Side chains at a minibinder's interface with a yeast methyltransferase domain

A phenylalanine on a strand of the target lay amid the binding site, with hydrophobic neighbors and a nearby loop carrying an arginine and a glutamate. The target was a methyltransferase small domain-containing protein from Saccharomycetales, and its partner was a 93-residue minibinder. Every structure and binding effect described here was computed rather than measured.

Target sequence: MLPTPYVKCDYSKVYEPSEDSFLLLDALEEDKQYLQQKFQNQLAVVCELGPGSGIVTTFLMQNEIPIKNSLYFAVDINPWALETTLDTAKRNSCEKYFMDPVRSSLCSSFRNNEIDLLVFNPPYVPAEEVPLIPKSKEYIDEWLDLALLGGKDGMDVTQIVLDNLNQTLSTKGIAYILFCARNKPEEVVKLMKKKYNWDSKLIVHRKAGWEVLSVYRFYKDI

Starting binder: MKILVFVLRKLKTLDSENDKEEIKIVKQAVKKLFYLFEDLKKNEEIRKLVAKIFKLKSGQDFDFDDDIDVEVDDEDDDEEIIKLTKEIEKILN

Predicted structure:
């Protein structure tokens, strides 16, 4: 089992790493050899959407996932998450890796079909609607709500990312996306295959309190 | 776009004669960044600075698919490379 990155940040501003964060790390660890074989001898473009504390992007860098020659982007509209991610990377001696926080709405700043590894722990909690983007950095609680609440069925943000995978991922590109049971991920993956021809694999799942969390890998055989 | 500055700063730790493969890796990463981000690709001032940095470091042109010509007095001028990298950082801020 690979060591967990050290996180020490202001949890009033970003969510503390918890069972969903650790499950996503476990999924990436499970697939490490698969990813290294798939992307060997390449320059890999890695994107984490919604990094929060920065624990996942830091884990990827520390373990050179998918490969040593990687460019890492931690993407969020939330400025607190971007600052925290940079701090977490520094605490874990990851300054030697090529990483940048990018303030963007999802993958909108990137050229199409160039992301090799996409990792997303989305706002998966069902709510009546997705919160509005806060007016300023100082609305800390509103930024926390935006990181948690995923609208009806908890899928509003996740579905946008899924609907754009064909335009986001490179030819060999792979996405890891976390779900809770209320998102109905088994139905989601069937629709992704039917509508877009994306294959999927359940990598890990875990009961965390009253919630069952799962991480799926989305890929195409080429 | 601080990642461009971070990648370029790697060059100051590399020797032009002994680290040719590492310089090639840095050049590949920079090319990829310009390809990934249209705003960087459109910025002629940044493209000229990057071309000059690689001409100084390796003596070779950096191909941006346009006709950017740069001339430098001496190759492997680390002080000038540091200066040019700081100019890029100012533009990106």
């Amino acid at each position: 089992m690979l060591p967990t990155p050290y996180v020490k940040c202001d949890y009033s501003k970003v969510y503390e790493p918890s069972e969903d964060s650790f499950l996503l790390l476990d999924a990436l660890e499970e697939d490490k050899q698969y990813l290294q074989q798939k992307f060997q001898n390449q320059l890999a473009v890695v994107c984490e959407l919604g990094p929060g504390s920065g624990i996942v992007t830091t884990f990827l860098m520390q373990n050179e996932i998918p490969i040593k020659n990687s460019l890492y982007f931690a993407v969020d509209i939330n400025p607190w998450a971007l600052e925290t991610t940079l701090d977490t990377a520094k605490r874990n001696s990851c300054e030697k890796y090529f990483m940048d926080p990018v303030r963007s709405s999802l993958c909108s700043s990137f050229r199409n079909n160039e992301i090799d590894l996409l990792v997303f722990n989305p706002p998966y909690v069902p709510a009546e609607e997705v919160p509005l983007i806060p007016k300023s950095k100082e609305y800390i609680d509103e930024w926390l709500d935006l990181a948690l609440l995923g609208g009806k069925d908890g899928m509003d943000v996740t579905q946008i990312v899924l609907d754009n995978l064909n335009q986001t991922l490179s030819t060999k590109g792979i996405a890891y996306i976390l779900f809770c049971a209320r998102n109905k991920p088994e139905e989601v993956v069937k629709l992704m295959k039917k509508k877009y021809n994306w294959d999927s694999k359940l990598i890990v799942h875990r009961k965390a309190g009253w919630e069952v969390l799962s991480v799926y890998r989305f890929y195409k055989d080429i | 776009m601080k990642i461009l500055v971070f990648v370029l700063r790697k060059l100051k730790t590399l020797d032009s004669e002994n680290d040719k493969e590492e310089i090639k890796i840095v050049k590949q990463a920079v090319k990829k960044l310009f390809y990934l981000f249209e705003d960087l690709k459109k910025n002629e001032e940044i493209r000229k600075l990057v071309a000059k940095i690689f001409k100084l470091k390796s003596g070779q042109d950096f191909d941006f698919d346009d006709d950017i010509d740069v001339e430098v007095d001496d190759e492997d001028d680390d002080e000038e490379i540091i200066k040019l990298t700081k100019e890029i950082e100012k533009i990106l801020n």

In the starting model, the binder's first helix set Ile3 against target Leu71, Phe73 and Phe98 through Asp100. Its second helix laid Lys32, Leu33 and Leu36 across the target's strands and Tyr35 against target Arg111 and Glu114. In the loop that followed, binder Phe37 also reached target Phe73.

The predicted effect of the first variant, I3F+L36V, was to reduce binding relative to the start. Binder Phe3 kept the isoleucine's neighbors but lost the backbone hydrogen bond to target Asp100. The shorter Val36 met target Phe110 in place of Val45 and Phe73. Either replacement could have been responsible, and the start remained the working design.

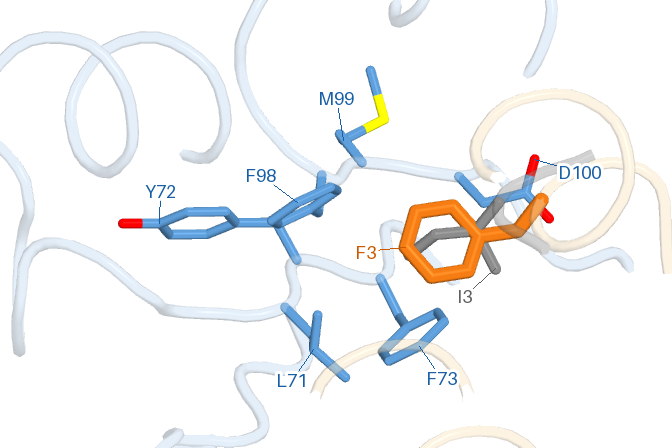
I3F near target Leu71, Phe73, Phe98 and Asp100, with the old side chain gray, the new one orange and target residues blue. Throughout, dashed lines are the polar contacts of just the one model drawn; the text follows the consensus of the predictions, so the two can differ.

K10F+I25K seemingly had lower affinity than the working design, as modelled. Binder Phe10 rested on target Phe98, which the lysine had only grazed, while Lys25 gave up a faint contact with target Asn69. Binder Ile3 also lost its packing on target Leu71 and Met99, which may have outweighed the new aromatic contact.

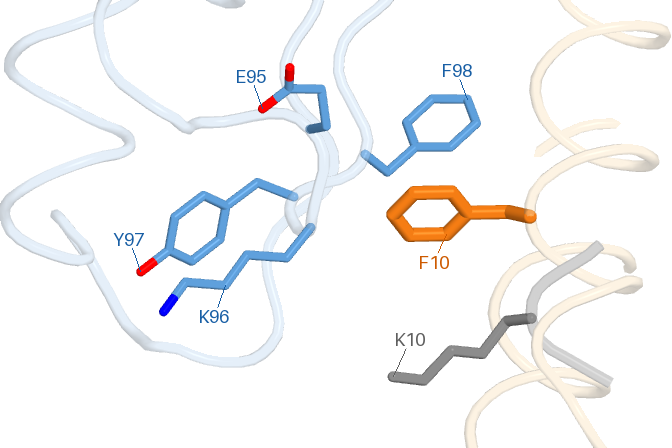
K10F beside target Glu95 through Phe98.

The binder bearing F6K was predicted to outperform the working design and replaced it. In the first helix, Phe6 had merely brushed target Phe98 and Met99, whereas Lys6 hydrogen-bonded to the Met99 backbone. A flexible side chain appeared to suit this spot better than a bulky ring with little to pack against.

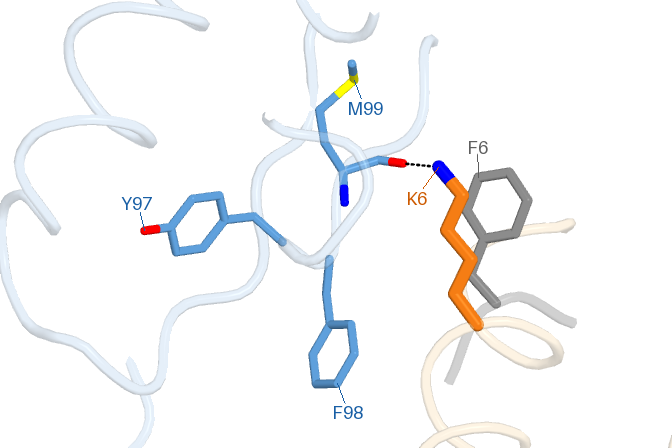
F6K beside target Tyr97, Phe98 and Met99.

The F37P variant's computed grip was far looser than before. Binder Phe37 had nestled against target Phe73 and Phe110, but the proline variant could not be placed reliably on the target. Proline removes the aromatic ring and restricts the backbone, and either change might have mattered.

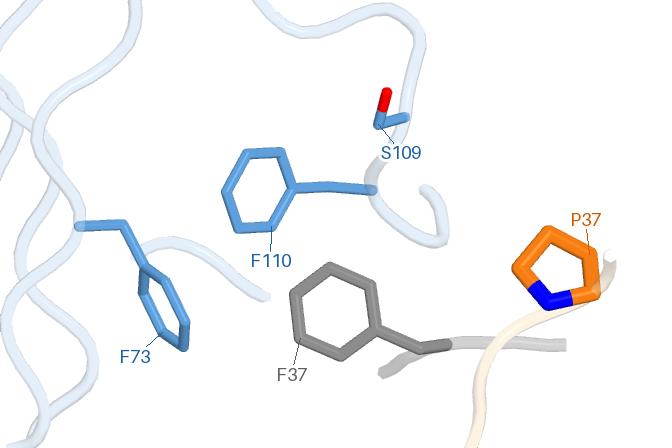
F37P laid onto the earlier design's pose, near target Phe73, Ser109 and Phe110.

With I25E+Y35R, predicted binding came out stronger, and both replacements joined the working design. Binder Arg35 kept the tyrosine's packing on target Arg111 and Glu114 and added a salt bridge to Glu114. That pairing plausibly outweighed both the like charge of Arg111 and the loss of its bridge to binder Glu38. Binder Glu25 touched target Asn69 less than isoleucine had, and its share of the gain could not be separated.

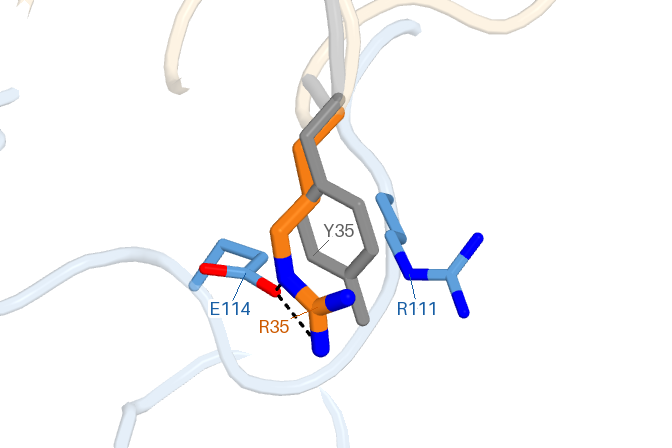
Y35R beside target Arg111 and Glu114.

What F37L did to modelled binding was reduce it. Binder Leu37 held on to target Phe110 but lost Phe73 and Ser109, and binder Leu33 also slipped off Phe73. Hydrophobic character alone seemed insufficient where a broad, flat ring had spanned strand and loop.

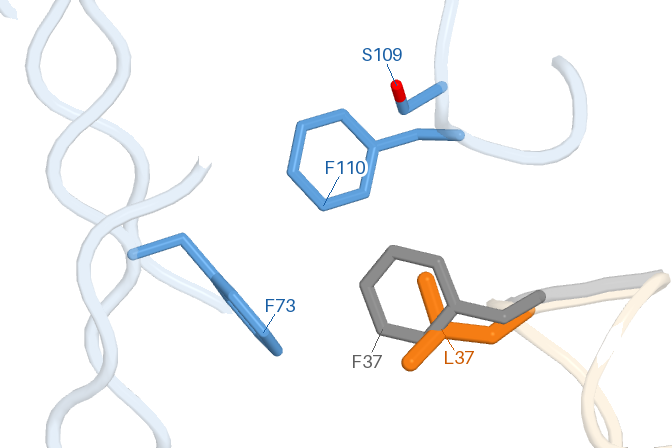
F37L near target Phe73, Ser109 and Phe110.

The K2T variant's predicted affinity was about that of the working design. Binder Thr2 kept the backbone hydrogen bond to target Asp100 and added one through its hydroxyl. Such bonds often gain little because they replace bonds to water. The replacement was not carried forward.

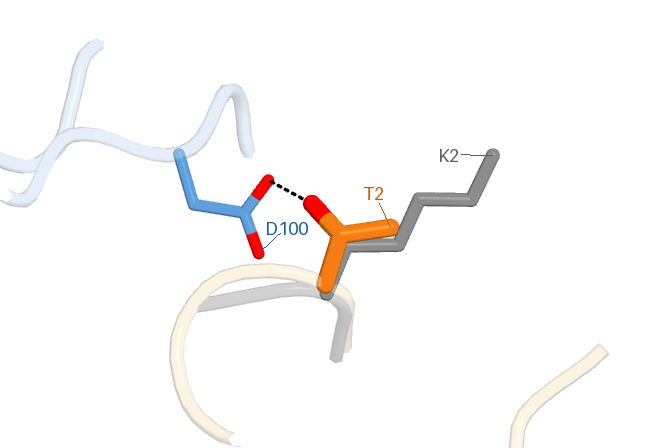
K2T beside target Asp100.

The binder bearing K10L+F37T fell far short of the working design in the predictions. Binder Lys10 had lain against target Phe98, and Phe37 against target Phe73, Ser109 and Phe110. No trustworthy arrangement emerged for the variant. A small, polar threonine was probably a poor substitute for the ring, although Leu10 could also have contributed.

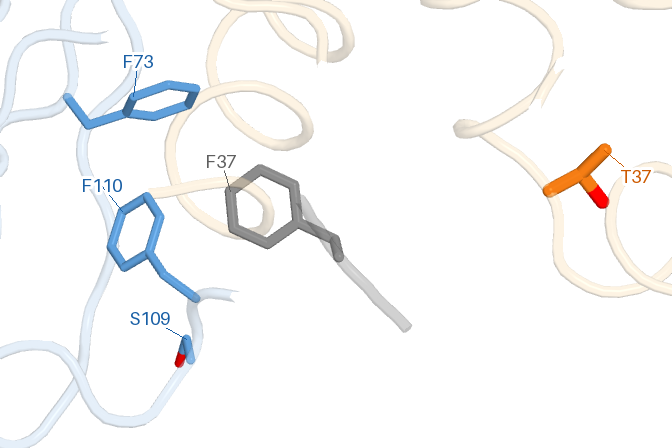
F37T laid onto the earlier design's pose, near target Phe73, Ser109 and Phe110.

The K41L variant's expected grip was no tighter or looser than before. Lys41, in the binder's third helix, had sat near the like charge of target Arg111, which leucine only skimmed. Neither removing that charge nor gaining backbone hydrogen bonds elsewhere brought a clear benefit, so lysine stayed.

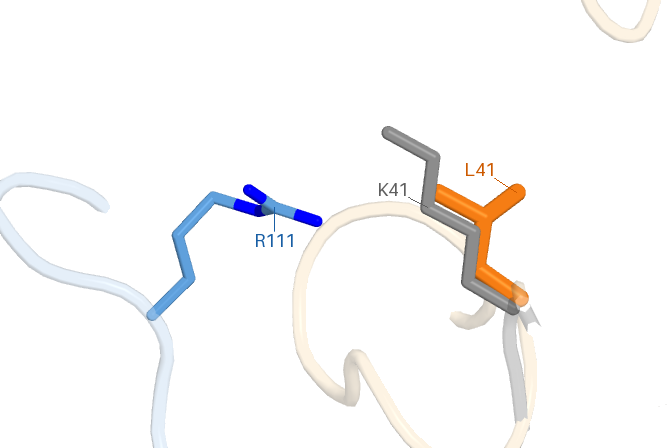
K41L beside target Arg111.

With I3M+K6L, computed binding came out about equal, and the working design stood. Binder Met3 reproduced the isoleucine's contacts, as a flexible hydrophobic chain often can. Leu6 lost the hydrogen bond to target Met99. Unless the replacements offset each other, that bond was dispensable, and the earlier gain at position 6 may have owed more to removing phenylalanine.

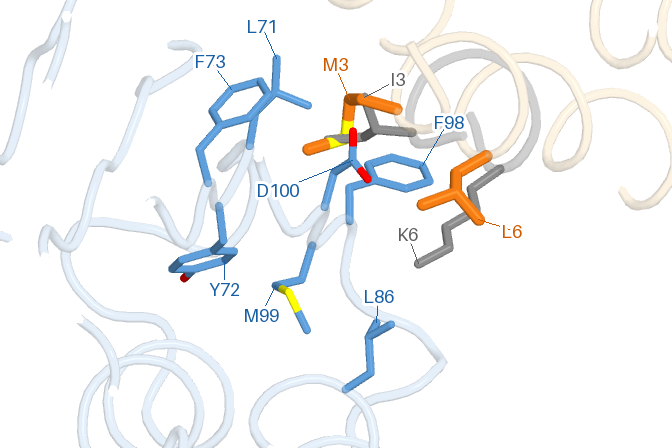
I3M+K6L near target Leu71, Phe73, Phe98, Met99 and Asp100.

V7A did essentially nothing to predicted binding and was not kept. Binder Ala7 still reached target Phe98, and binder Ala29 now touched that ring too, perhaps making up for the smaller side chain.

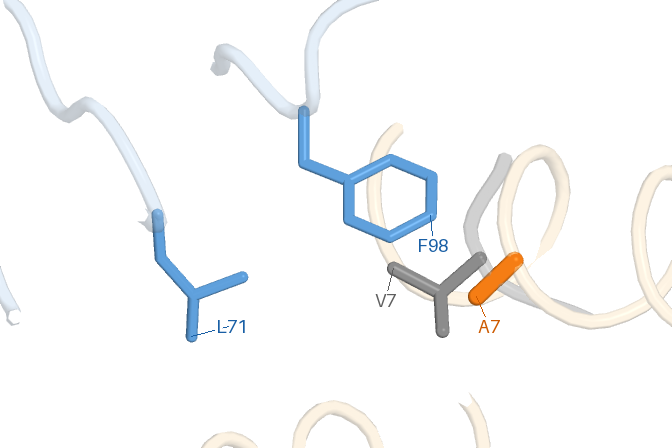
V7A near target Leu71 and Phe98.

The modelled affinity of I3L+R35G was lower than the working design's. Binder Leu3, branched differently from isoleucine, lost target Leu71 and Met99. Gly35 made a backbone hydrogen bond to target Arg111 but surrendered the arginine's packing and its salt bridge to target Glu114. Glycine also tends to destabilize helices, so several causes were plausible.

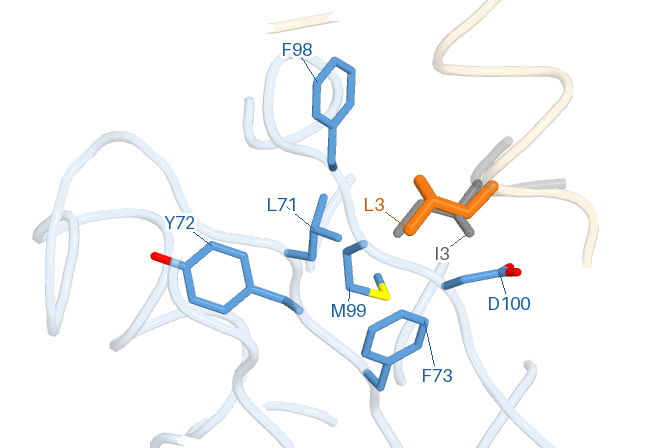
I3L near target Leu71, Phe73, Phe98, Met99 and Asp100.

The binder bearing K10I was predicted to underperform the working design by a wide margin. Ile10 leaned on target Phe98 as lysine had, so the local contacts did not explain the drop. Farther away, binder Ile3 lost target Leu71 and binder Phe37 lost target Ser109, hinting that the binder sat differently.

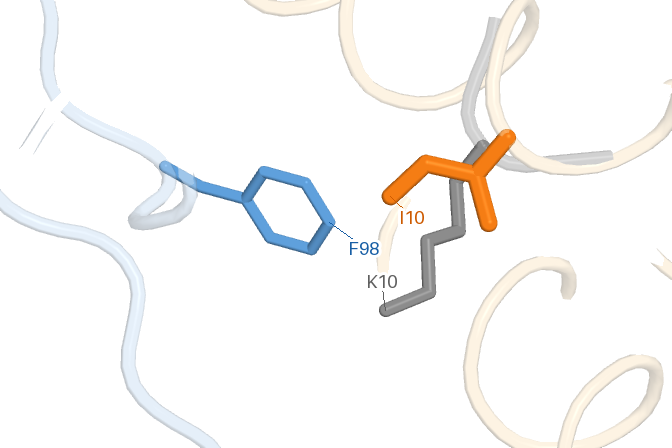
K10I beside target Phe98.

The K6Q variant's computed grip was much the same as before. Binder Gln6 preserved the hydrogen bond to the backbone of target Met99 and also lay against Phe98. A positive charge thus seemed unnecessary here, though the working design retained lysine.

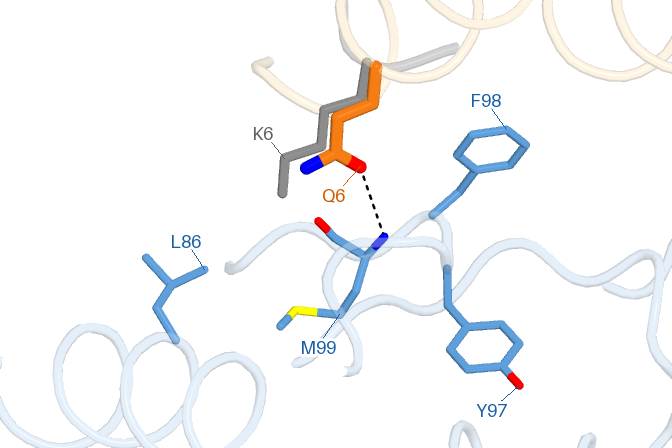
K6Q near target Leu86, Tyr97, Phe98 and Met99.

With K32I+R35Y, predicted binding came out far weaker. Binder Lys32 had stretched its hydrocarbon stem over target Leu43, Val45 and Leu71 and paired its charged tip with Glu114, whereas isoleucine reached only Leu43. Binder Tyr35 scarcely met target Arg111 and Glu114. Losing the salt bridges together with this packing probably explained the size of the drop.

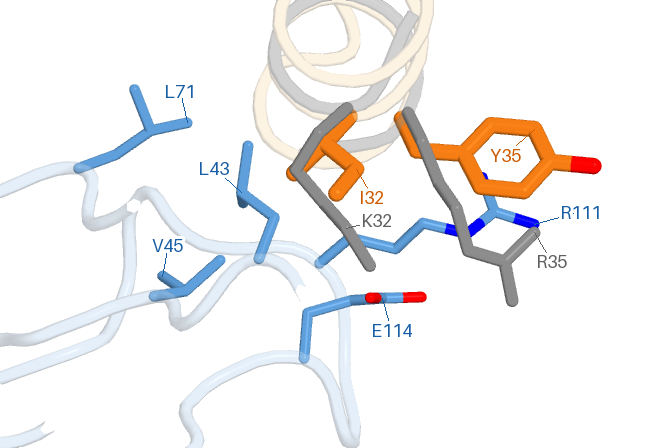
K32I+R35Y near target Leu43, Val45, Leu71, Arg111 and Glu114.

The effect of Q28E+R35K was to reduce modelled binding. Binder Glu28 largely let go of target Leu43, a hydrophobic neighbor ill suited to a charge. Lys35 kept the salt bridge to target Glu114 but traded packing on Arg111 for a backbone hydrogen bond. Arginine's flat end group may have offered more than charge, although Glu28 could equally have caused the loss.

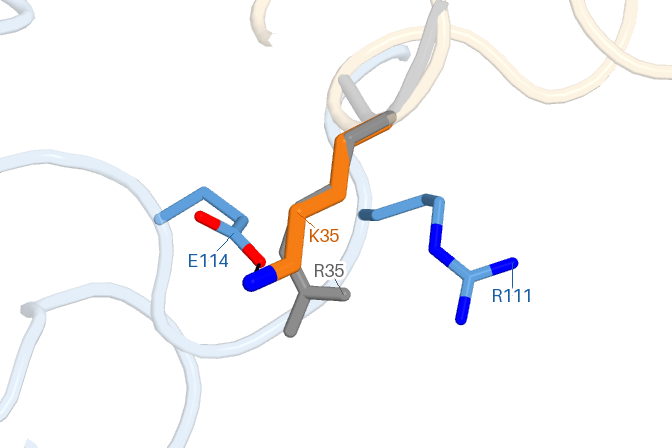
R35K beside target Arg111 and Glu114.

The R35E variant's predicted affinity was lower than the working design's. Binder Glu35 lost the arginine's packing and put a negative charge beside target Glu114. A restored salt bridge between binder Glu38 and target Arg111 did not compensate, suggesting that position 35 did better to complement Glu114 than Arg111.

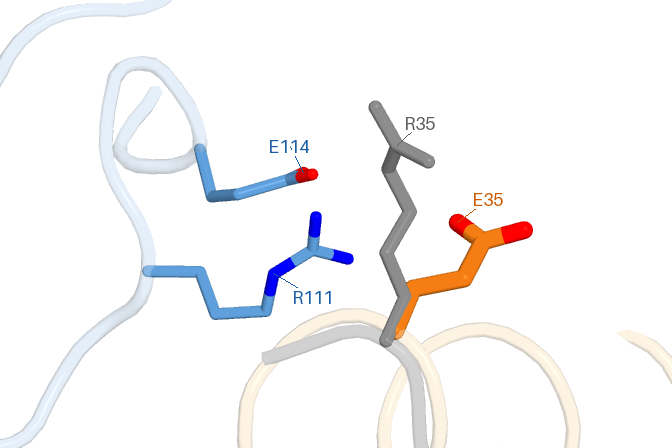
R35E beside target Arg111 and Glu114.

The best design overall carried F6K+I25E+Y35R. It was predicted to bind far better than the start, with a confidently modelled interface.

Final binder: MKILVKVLRKLKTLDSENDKEEIKEVKQAVKKLFRLFEDLKKNEEIRKLVAKIFKLKSGQDFDFDDDIDVEVDDEDDDEEIIKLTKEIEKILN

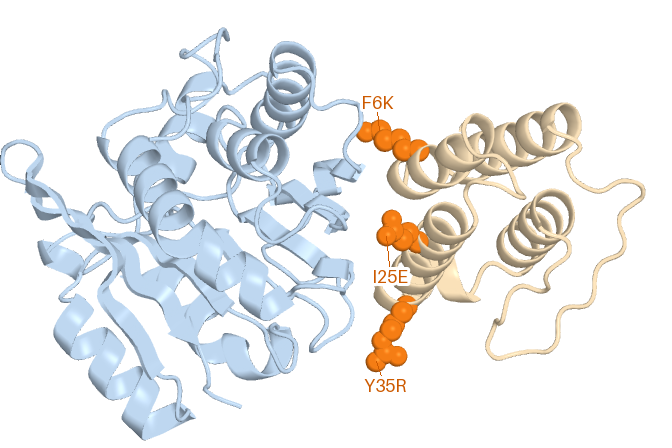
The whole final complex, with the target pale blue, the binder pale orange and side chains that differ from the start as orange spheres.

The predictions favored a binder that covered the hydrophobic strands around target Phe73 and offered positive charges to target Glu114. On the binder, that meant phenylalanine at 37, lysine at 32 and arginine at 35, supported by Leu33, Leu36 and isoleucine, or perhaps methionine, at 3. Lysine was favored at 10, for reasons the contacts left unclear, and lysine or glutamine at 6. Binder positions 2, 7 and 41 tolerated the replacements tried.

The clearest things to avoid on the binder were leucine or proline at 37, isoleucine at 10, glutamate at 35 and phenylalanine at 6. Paired replacements also cast doubt on phenylalanine or leucine at 3 and 10, glutamate at 28, and shorter side chains at 32, 35 and 36. Around target Glu114, the predictions favored long, positive side chains that packed against the target as well as pairing with its charge.